# Mutating a minibinder against TraD

The target is the conjugal transfer protein TraD from Burkholderia.

Target sequence: MSRPEWLAVRLQFIKGLNAPTEAQRLLVELAERPELDKSDARVFDQLMRMERINMKADEAKAETEKILRARRLEQERARAKAHAELGAVVEQVGFPLERDLLAGVLLDALDRLKENPALRTGWISRAAGQEKPSDADEKMADAA

Starting binder: MEEEKEEEEEEEEFEQFVLFLIEKLPDKYKKFLMALGGGDDDDDEEEYDEVVDEMIDQFEKFIKIIKSVLEKFEKKKKKK

Structure prediction before any mutation:
């Protein structure tokens, strides 16, 4: 009986393991015998099927881990990009690049937003309409 | 926001479920093969190979489902 090609590759993989299971060791031993009686041939076929399951499980696990790792890398890149864009806004509006000052202003703004959620809409409108300061002067009457 | 927190929990639960299934699914089919291995028939080899082929099909479907669900999570994040 000719053996599947996957088995030859898998047997070499098993031989390279530091701690193969007893089933894997027996599979290799039986595969190297020139002939098997009926009982040993049944054991060999069962061990081969079990090992095919192991091989396919290893492949599925490796692919799954690759997918999850790639997703986490993309999430980290997206977060870093979002953080860089927010930092660019801080610089664009002319805010001093001082960590503690920025944190304090943001904490105060969050407290105000919690008490008055309508501020959100006003802040967004201001950002959308003002970016070029060249035409926003004097209408800010300093009425006391 | 509560919606943003629920989405993160949903993604994390999905990833944990995926890792659990990929570790446990092979054991199910090995047990099934062992139950069939009490067979004394001369010509049962096709039945055993069908069990292995079924497991392979399930892994392939599993990988496709993982990709599909993760793409849905990514589309939600890009929209925001």
């Amino acid at each position: 009986m000719s053996r599947p090609e996957w088995l030859a590759v898998r047997l070499q993989f098993i031989k390279g393991l530091n701690a193969p299971t007893e089933a894997q060791r027996l599979l290799v031993e039986l595969a190297e015998r020139p002939e098997l009686d009926k009982s040993d041939a049944r054991v060999f076929d069962q061990l081969m099927r079990m090992e095919r399951i192991n091989m396919k499980a290893d492949e599925a696990k490796a692919e799954t881990e690759k997918i999850l790792r790639a997703r986490r890398l993309e999430q980290e890149r997206a977060r870093a990009k979002a953080h860089a864009e927010l930092g660019a806004v801080v610089e664009q509006v002319g805010f001093p690049l001082e960590r503690d000052l920025l944190a304090g202003v943001l904490l105060d703004a969050l407290d105000r937003l919690k008490e008055n959620p309508a501020l959100r809409t006003g802040w967004i409108s201001r950002a959308a309409g003002q970016e070029k300061p060249s035409d926003a002067d004097e209408k800010m009457a300093d009425a006391a | 926001m509560e919606e943003e927190k629920e989405e993160e929990e949903e993604e994390e639960e999905f990833e944990q479920f995926v890792l659990f299934l990929i570790e446990k699914l092979p054991d199910k089919y090995k047990k099934f093969l062992m139950a069939l291995g009490g067979g004394d028939d001369d010509d049962d080899e096709e039945e055993y190979d069908e069990v292995v082929d079924e497991m392979i099909d399930q892994f392939e479907k599993f990988i496709k489902i993982i990709k599909s669900v993760l793409e849905k999570f990514e589309k939600k994040k890009k929209k925001k």

All structures and outcomes here come from computation, and none is an experimental measurement.

## 1. I22T and K67L

If the binder carried I22T and K67L, would it bind more strongly?

Prediction: No, far more weakly. In the starting design, the current lead, I22 rests against target A60 and K61, while K67 pairs with target E63 and touches I67. The mutant cannot be placed reliably; lost nonpolar surface, lost charge or both may be responsible.

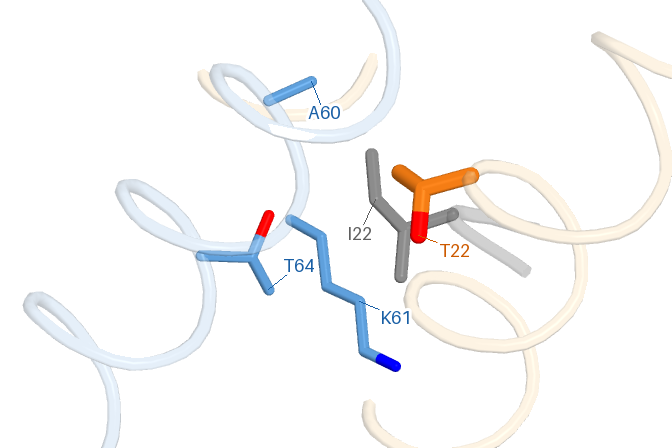
I22T near target A60, K61 and T64, with the old side chain gray, the new one orange and target residues blue. Here and below, any dashes link polar atoms that lie close in one sampled model; the description keeps to bonds found in a majority of the models.

## 2. I22Y and D49Q

Will the target be bound less tightly after I22Y and D49Q?

Prediction: Yes, much less tightly. No dependable complex emerges. Tyrosine may crowd the space beside target A60 and K61, and neutral glutamine cannot keep the binder's salt bridge to target R49.

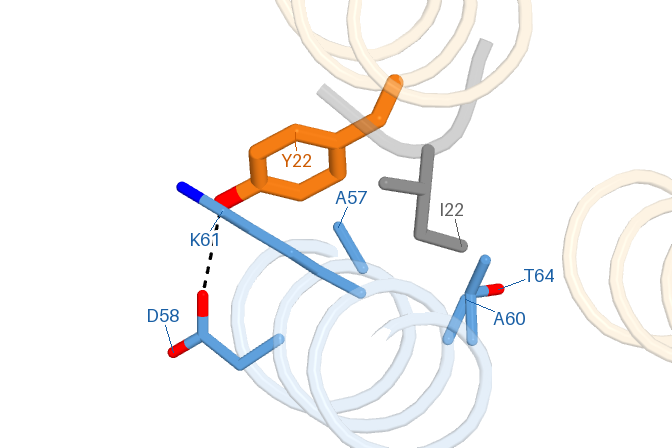
I22Y beside target A57, A60, K61 and T64.

## 3. Y29F and V52E

Do Y29F and V52E help or harm binding?

Prediction: They harm it greatly, leaving the binder's placement uncertain. Binder Y29 only grazes target I53, whereas V52 nestles among target R49, R52 and I53. A charge may fit poorly there despite the nearby arginines, though neither mutation is tested alone.

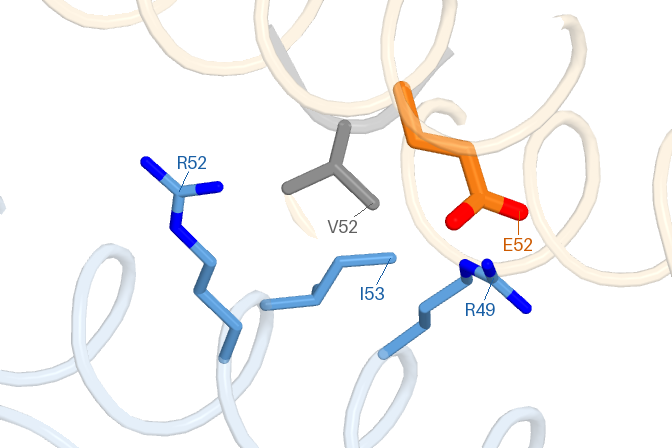
V52E laid onto the earlier design's pose, with target R49, R52 and I53.

## 4. D53G and E74N

In what direction, if any, would D53G and E74N move binding?

Prediction: Steeply downward, with no reliable pose. In the current lead, D53 forms a salt bridge with target R52, and E74 with target R71. Both charges disappear, and glycine may also loosen the binder's second helix.

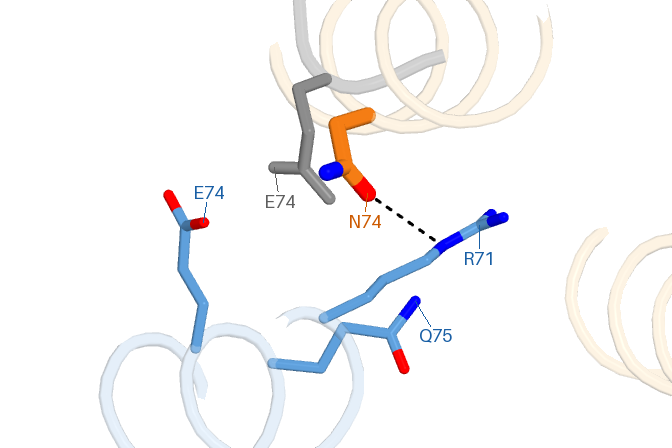
Binder E74N near the target's R71, E74 and Q75.

## 5. E11R and K30L

What would E11R and K30L do to target engagement?

Prediction: Probably much weaker engagement, with no convincing arrangement of the chains. E11R reverses the charge that pairs with target R71. Binder K30 lies against target M50 and I53 and hydrogen-bonds to N54, a bond leucine's side chain cannot make.

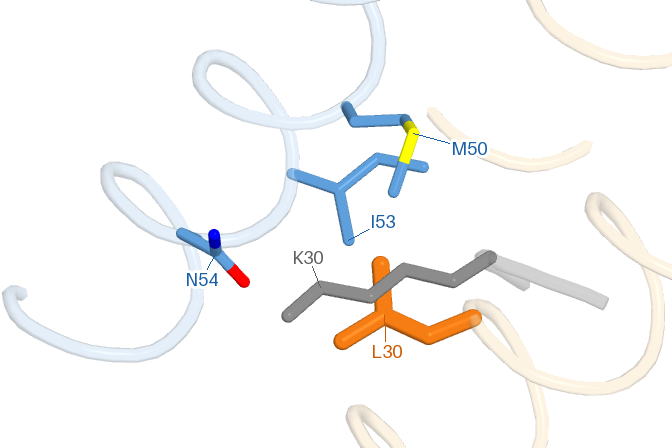
K30L beside target M50, I53 and N54.

## 6. G37A and F59A

Would binding get stronger if the binder carried G37A and F59A?

Prediction: No, it would weaken sharply, and the pose becomes uncertain. Binder G37, in the loop, just brushes target Q46. The F59 ring covers target K56, A57 and A60, so alanine plausibly leaves a gap, although the loop change may contribute.

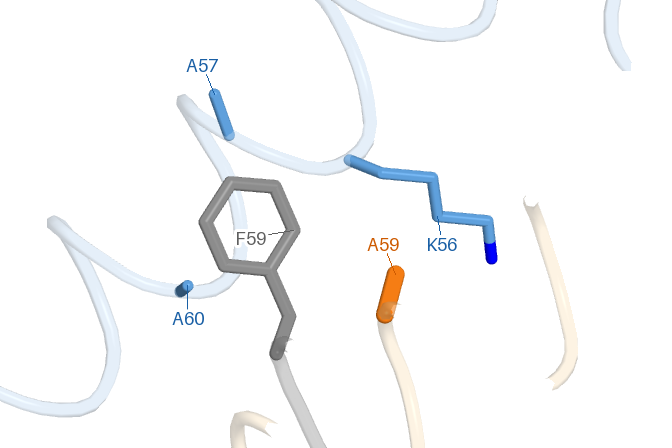
F59A facing target K56, A57 and A60.

## 7. E11D and L33K

Will the binder hold the target less tightly after E11D and L33K?

Prediction: Yes, far less tightly, with no trustworthy placement. Binder L33 sits against target R49, M50 and I53 and makes a backbone hydrogen bond with Q46. Lysine brings positive charge to this largely nonpolar contact, while the shorter D11 may struggle to reach target R71.

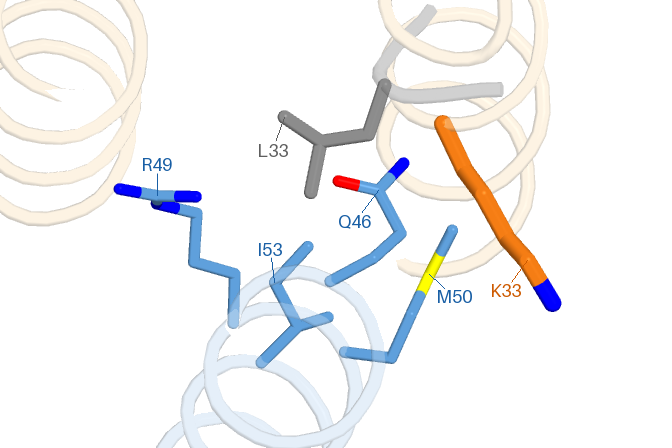
L33K laid onto the earlier design's pose, with target Q46, R49, M50 and I53.

## 8. M34L and M55A

Plainly put, do M34L and M55A help or harm?

Prediction: They harm binding severely. Binder M34 contacts target M50, and binder M55 contacts target I53. The mutant finds no dependable pose, perhaps because branched leucine and small alanine cannot mold to this patch as methionines do.

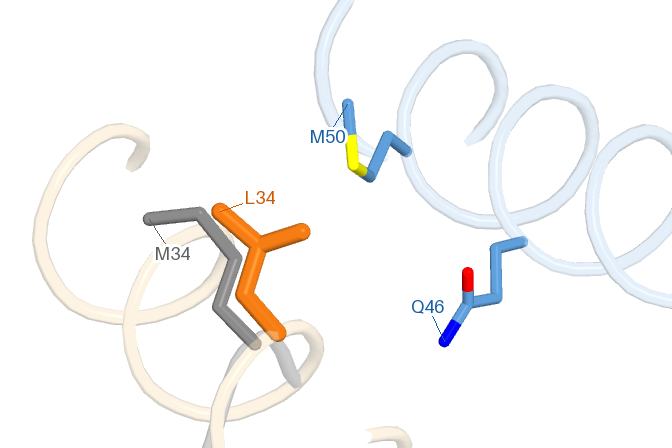
M34L near target Q46 and M50.

## 9. P26K and K30Q

Which way, if any, would P26K and K30Q move binding?

Prediction: Upward, and this mutant becomes the current lead. Binder K26 keeps proline's contact with target A57 and also reaches I53. Q30 retains lysine's contacts with target M50, I53 and N54 and adds a hydrogen bond to the M50 backbone.

Elsewhere, binder E4 pairs with target R79, V18 meets target T64, and L19 shifts from target L68 to K61. The extra hydrogen bond may help, as may removing proline from the first helix, but the credit cannot be divided.

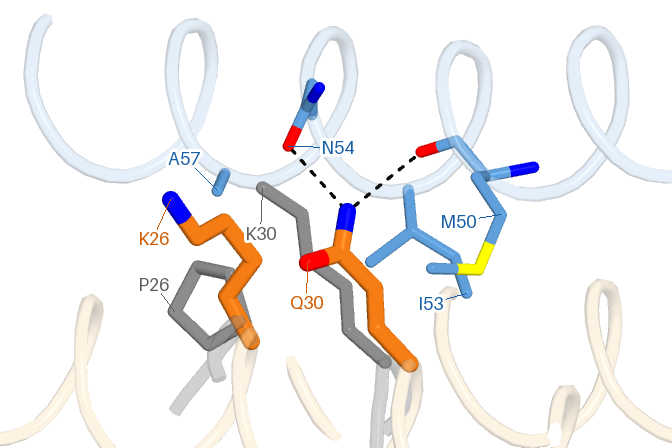
P26K and K30Q with target M50, I53, N54 and A57.

## 10. E11K and F59Y

What follows for target engagement from E11K and F59Y?

Prediction: Probably weaker engagement. In the current lead, E11 hydrogen-bonds to target Q75, which K11 only skims. Binder Y59 stays against target A57 and A60 but loses K56. Either loss could explain the decline.

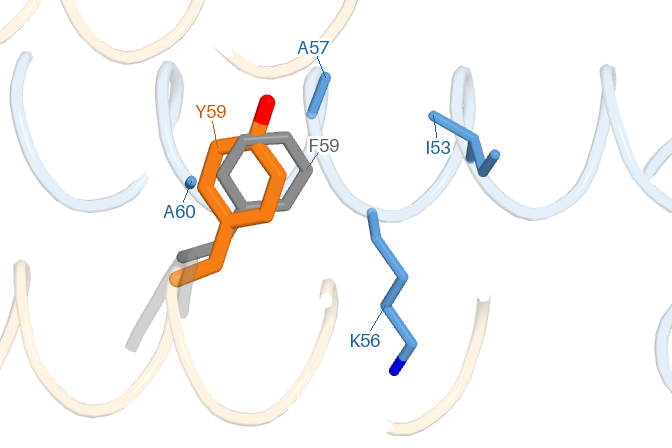
F59Y among target I53, K56, A57 and A60.

## 11. K26S and M55Y

With K26S and M55Y, would binding get stronger?

Prediction: No, it would be far weaker, with no reliable complex. Binder K26 and M55 both touch target I53, and K26 also touches A57. Serine may be too short and tyrosine too bulky. Position 55 has now fared badly with both smaller and larger replacements, though always alongside another mutation.

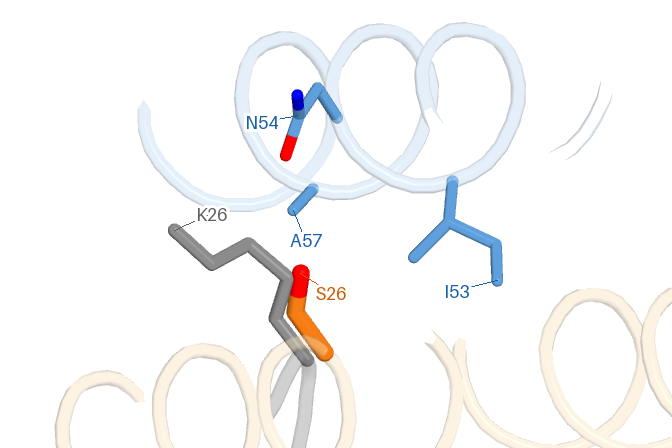
K26S near target I53, N54 and A57.

## 12. E45D and F59H

Will the target be held less tightly after E45D and F59H?

Prediction: Yes, much less, and the pose is unresolved. Binder E45 pairs with target R49 while lying near the like-charged target D45; shortening it may upset that balance. Histidine puts a more polar ring against target K56, A57 and A60. Every F59 replacement has accompanied a decline, suggesting that phenylalanine suits this site.

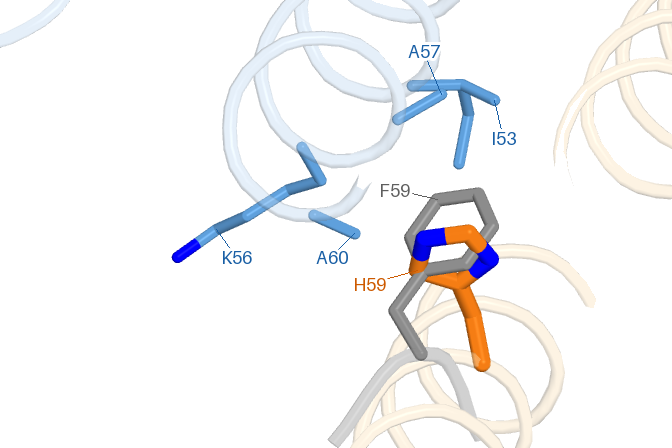
F59H facing target I53, K56, A57 and A60.

## 13. V18I and I56V

Do V18I and I56V help or harm the binder's grip?

Prediction: Neither, really, so the current lead stays. Binder I18 still touches target T64, and V56 still touches target K56. Swapping similar branched, nonpolar side chains appears to preserve both contacts.

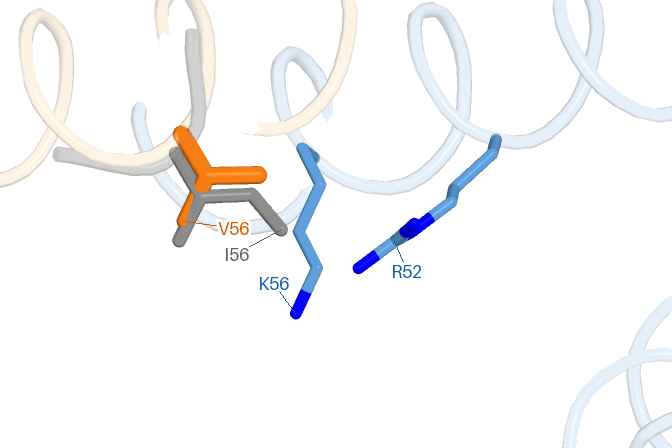
I56V beside target R52 and K56.

## 14. E8K and E23W

In what direction, if any, would E8K and E23W shift binding?

Prediction: It stays about level, and the mutant is not kept. Binder position 8 has no lasting target contact either way. W23 gives up the salt bridge to target K61, and binder I22 also loses touch with K61, so those contacts seem dispensable here.

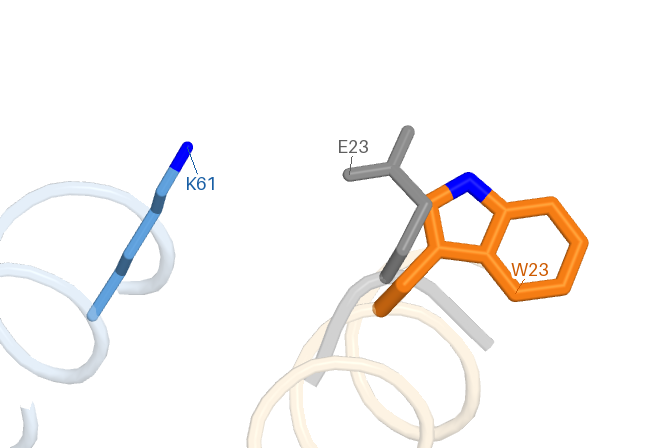
E23W near target K61.

## 15. E11N and E60D

How would E11N and E60D affect target engagement?

Prediction: Probably stronger engagement, making this the current lead. Binder N11 keeps the hydrogen bond to target Q75. D60 forms a salt bridge with target K56, where E60 had no steady partner. That bridge is a plausible source of the gain, though neither mutation is isolated.

Binder E4 and E45 also add contacts with target R79 and R49, respectively. Meanwhile, binder I63 leaves target E63, and K26 nears the like-charged target K61.

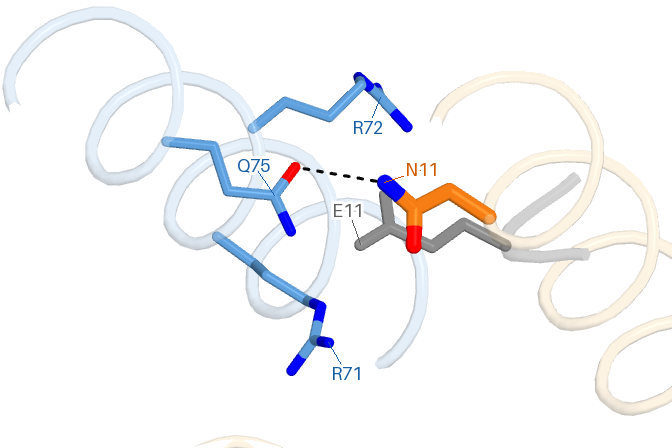
E11N near target R71, R72 and Q75.

## 16. I56E and K77L

If the binder carried I56E and K77L, would binding strengthen?

Prediction: No, it would weaken. Binder I56 lies along target R52 and K56, and E56 trades that packing for a salt bridge to R52. Position 77 is marginal, grazing target Q75 before and R71 after. Binder F14 also loses target L68. Since valine is tolerated at 56, nonpolar contact may matter more there than charge pairing.

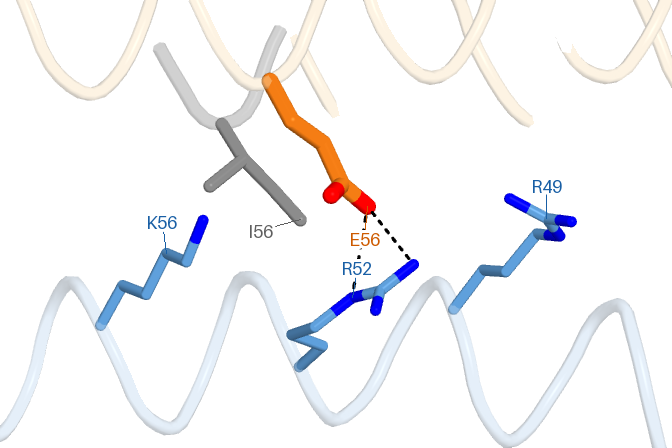
I56E with target R49, R52 and K56, the old binder laid onto the new pose.

## 17. V18A and K67L

Will the target be bound less tightly after V18A and K67L?

Prediction: Yes, far less tightly. Binder A18 no longer reaches target T64. L67 touches target E63 but loses the salt bridge to it and the contact with I67, and binder F14 parts from target L68. Both mutants carrying K67L drop sharply, which hints that the lysine matters without proving it.

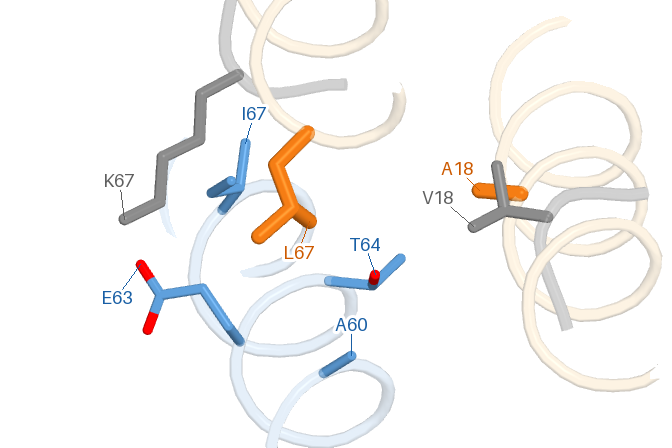
K67L and V18A with target A60, E63, T64 and I67, the old binder laid onto the new pose.

## 18. E15D and I22L

Would E15D and I22L help or harm binding?

Prediction: Neither, really, and the current lead stands. Binder D15 keeps contact with target L68 and exchanges an unfavorable neighbor, target E65, for salt bridges to R71 and R72. L22 keeps target A60 and K61 but loses A57. Binder V18 also leaves target T64, and E23 loses target K61, so gains and losses may cancel.

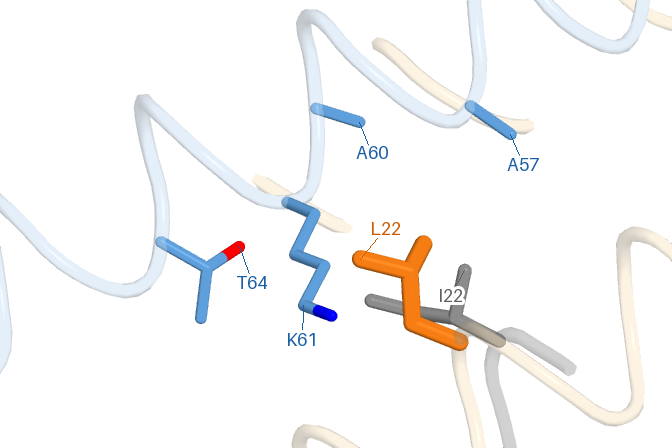
I22L beside target A57, A60, K61 and T64.

## The best design and what TraD wants

The best design is mutant 15, which carries E11N, P26K, K30Q and E60D. It is predicted to bind far better than the starting binder, with a confidently modelled interface.

Final binder: MEEEKEEEEENEEFEQFVLFLIEKLKDKYQKFLMALGGGDDDDDEEEYDEVVDEMIDQFDKFIKIIKSVLEKFEKKKKKK

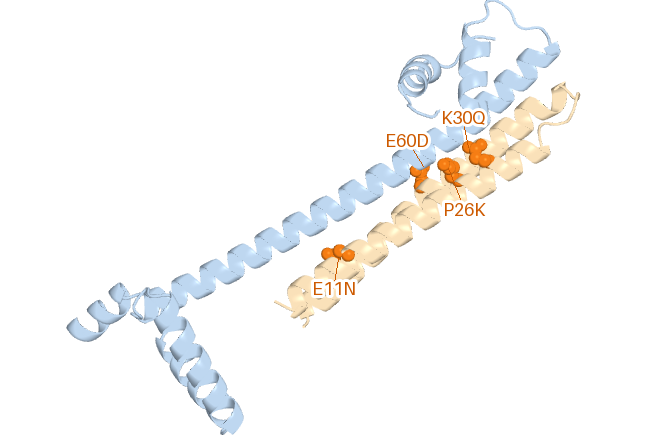
The final complex, with the target pale blue, the binder pale orange and side chains that differ from the start as orange spheres.

Because the mutations come in pairs, preferences at single positions are inferences. The predictions favor a nonpolar strip along the target's helical surface: binder L33, M34, V52 and M55 around target R49, M50 and I53, and F59 over target I53, K56 and A57. Binder positions 18, 22 and 56 suit medium aliphatic side chains, with valine or isoleucine at 18 and 56, and isoleucine or leucine at 22.

Around that strip, the predictions favor K26 against target A57, and neutral amides at binder 30 and 11 that hydrogen-bond to target M50, N54 and Q75. They also favor acidic binder residues at 49, 53, 60 and 74, facing target R49, R52, K56 and R71, and K67 opposite target E63. Binder positions 8 and 23 appear more permissive.

The changes to avoid, by these predictions, are adding charge at binder 33, 52 or 56, placing a positive residue at 11, replacing F59, removing the paired charges, and greatly shrinking or enlarging the nonpolar side chains. A new salt bridge does not appear to guarantee a gain when packing is lost along with it.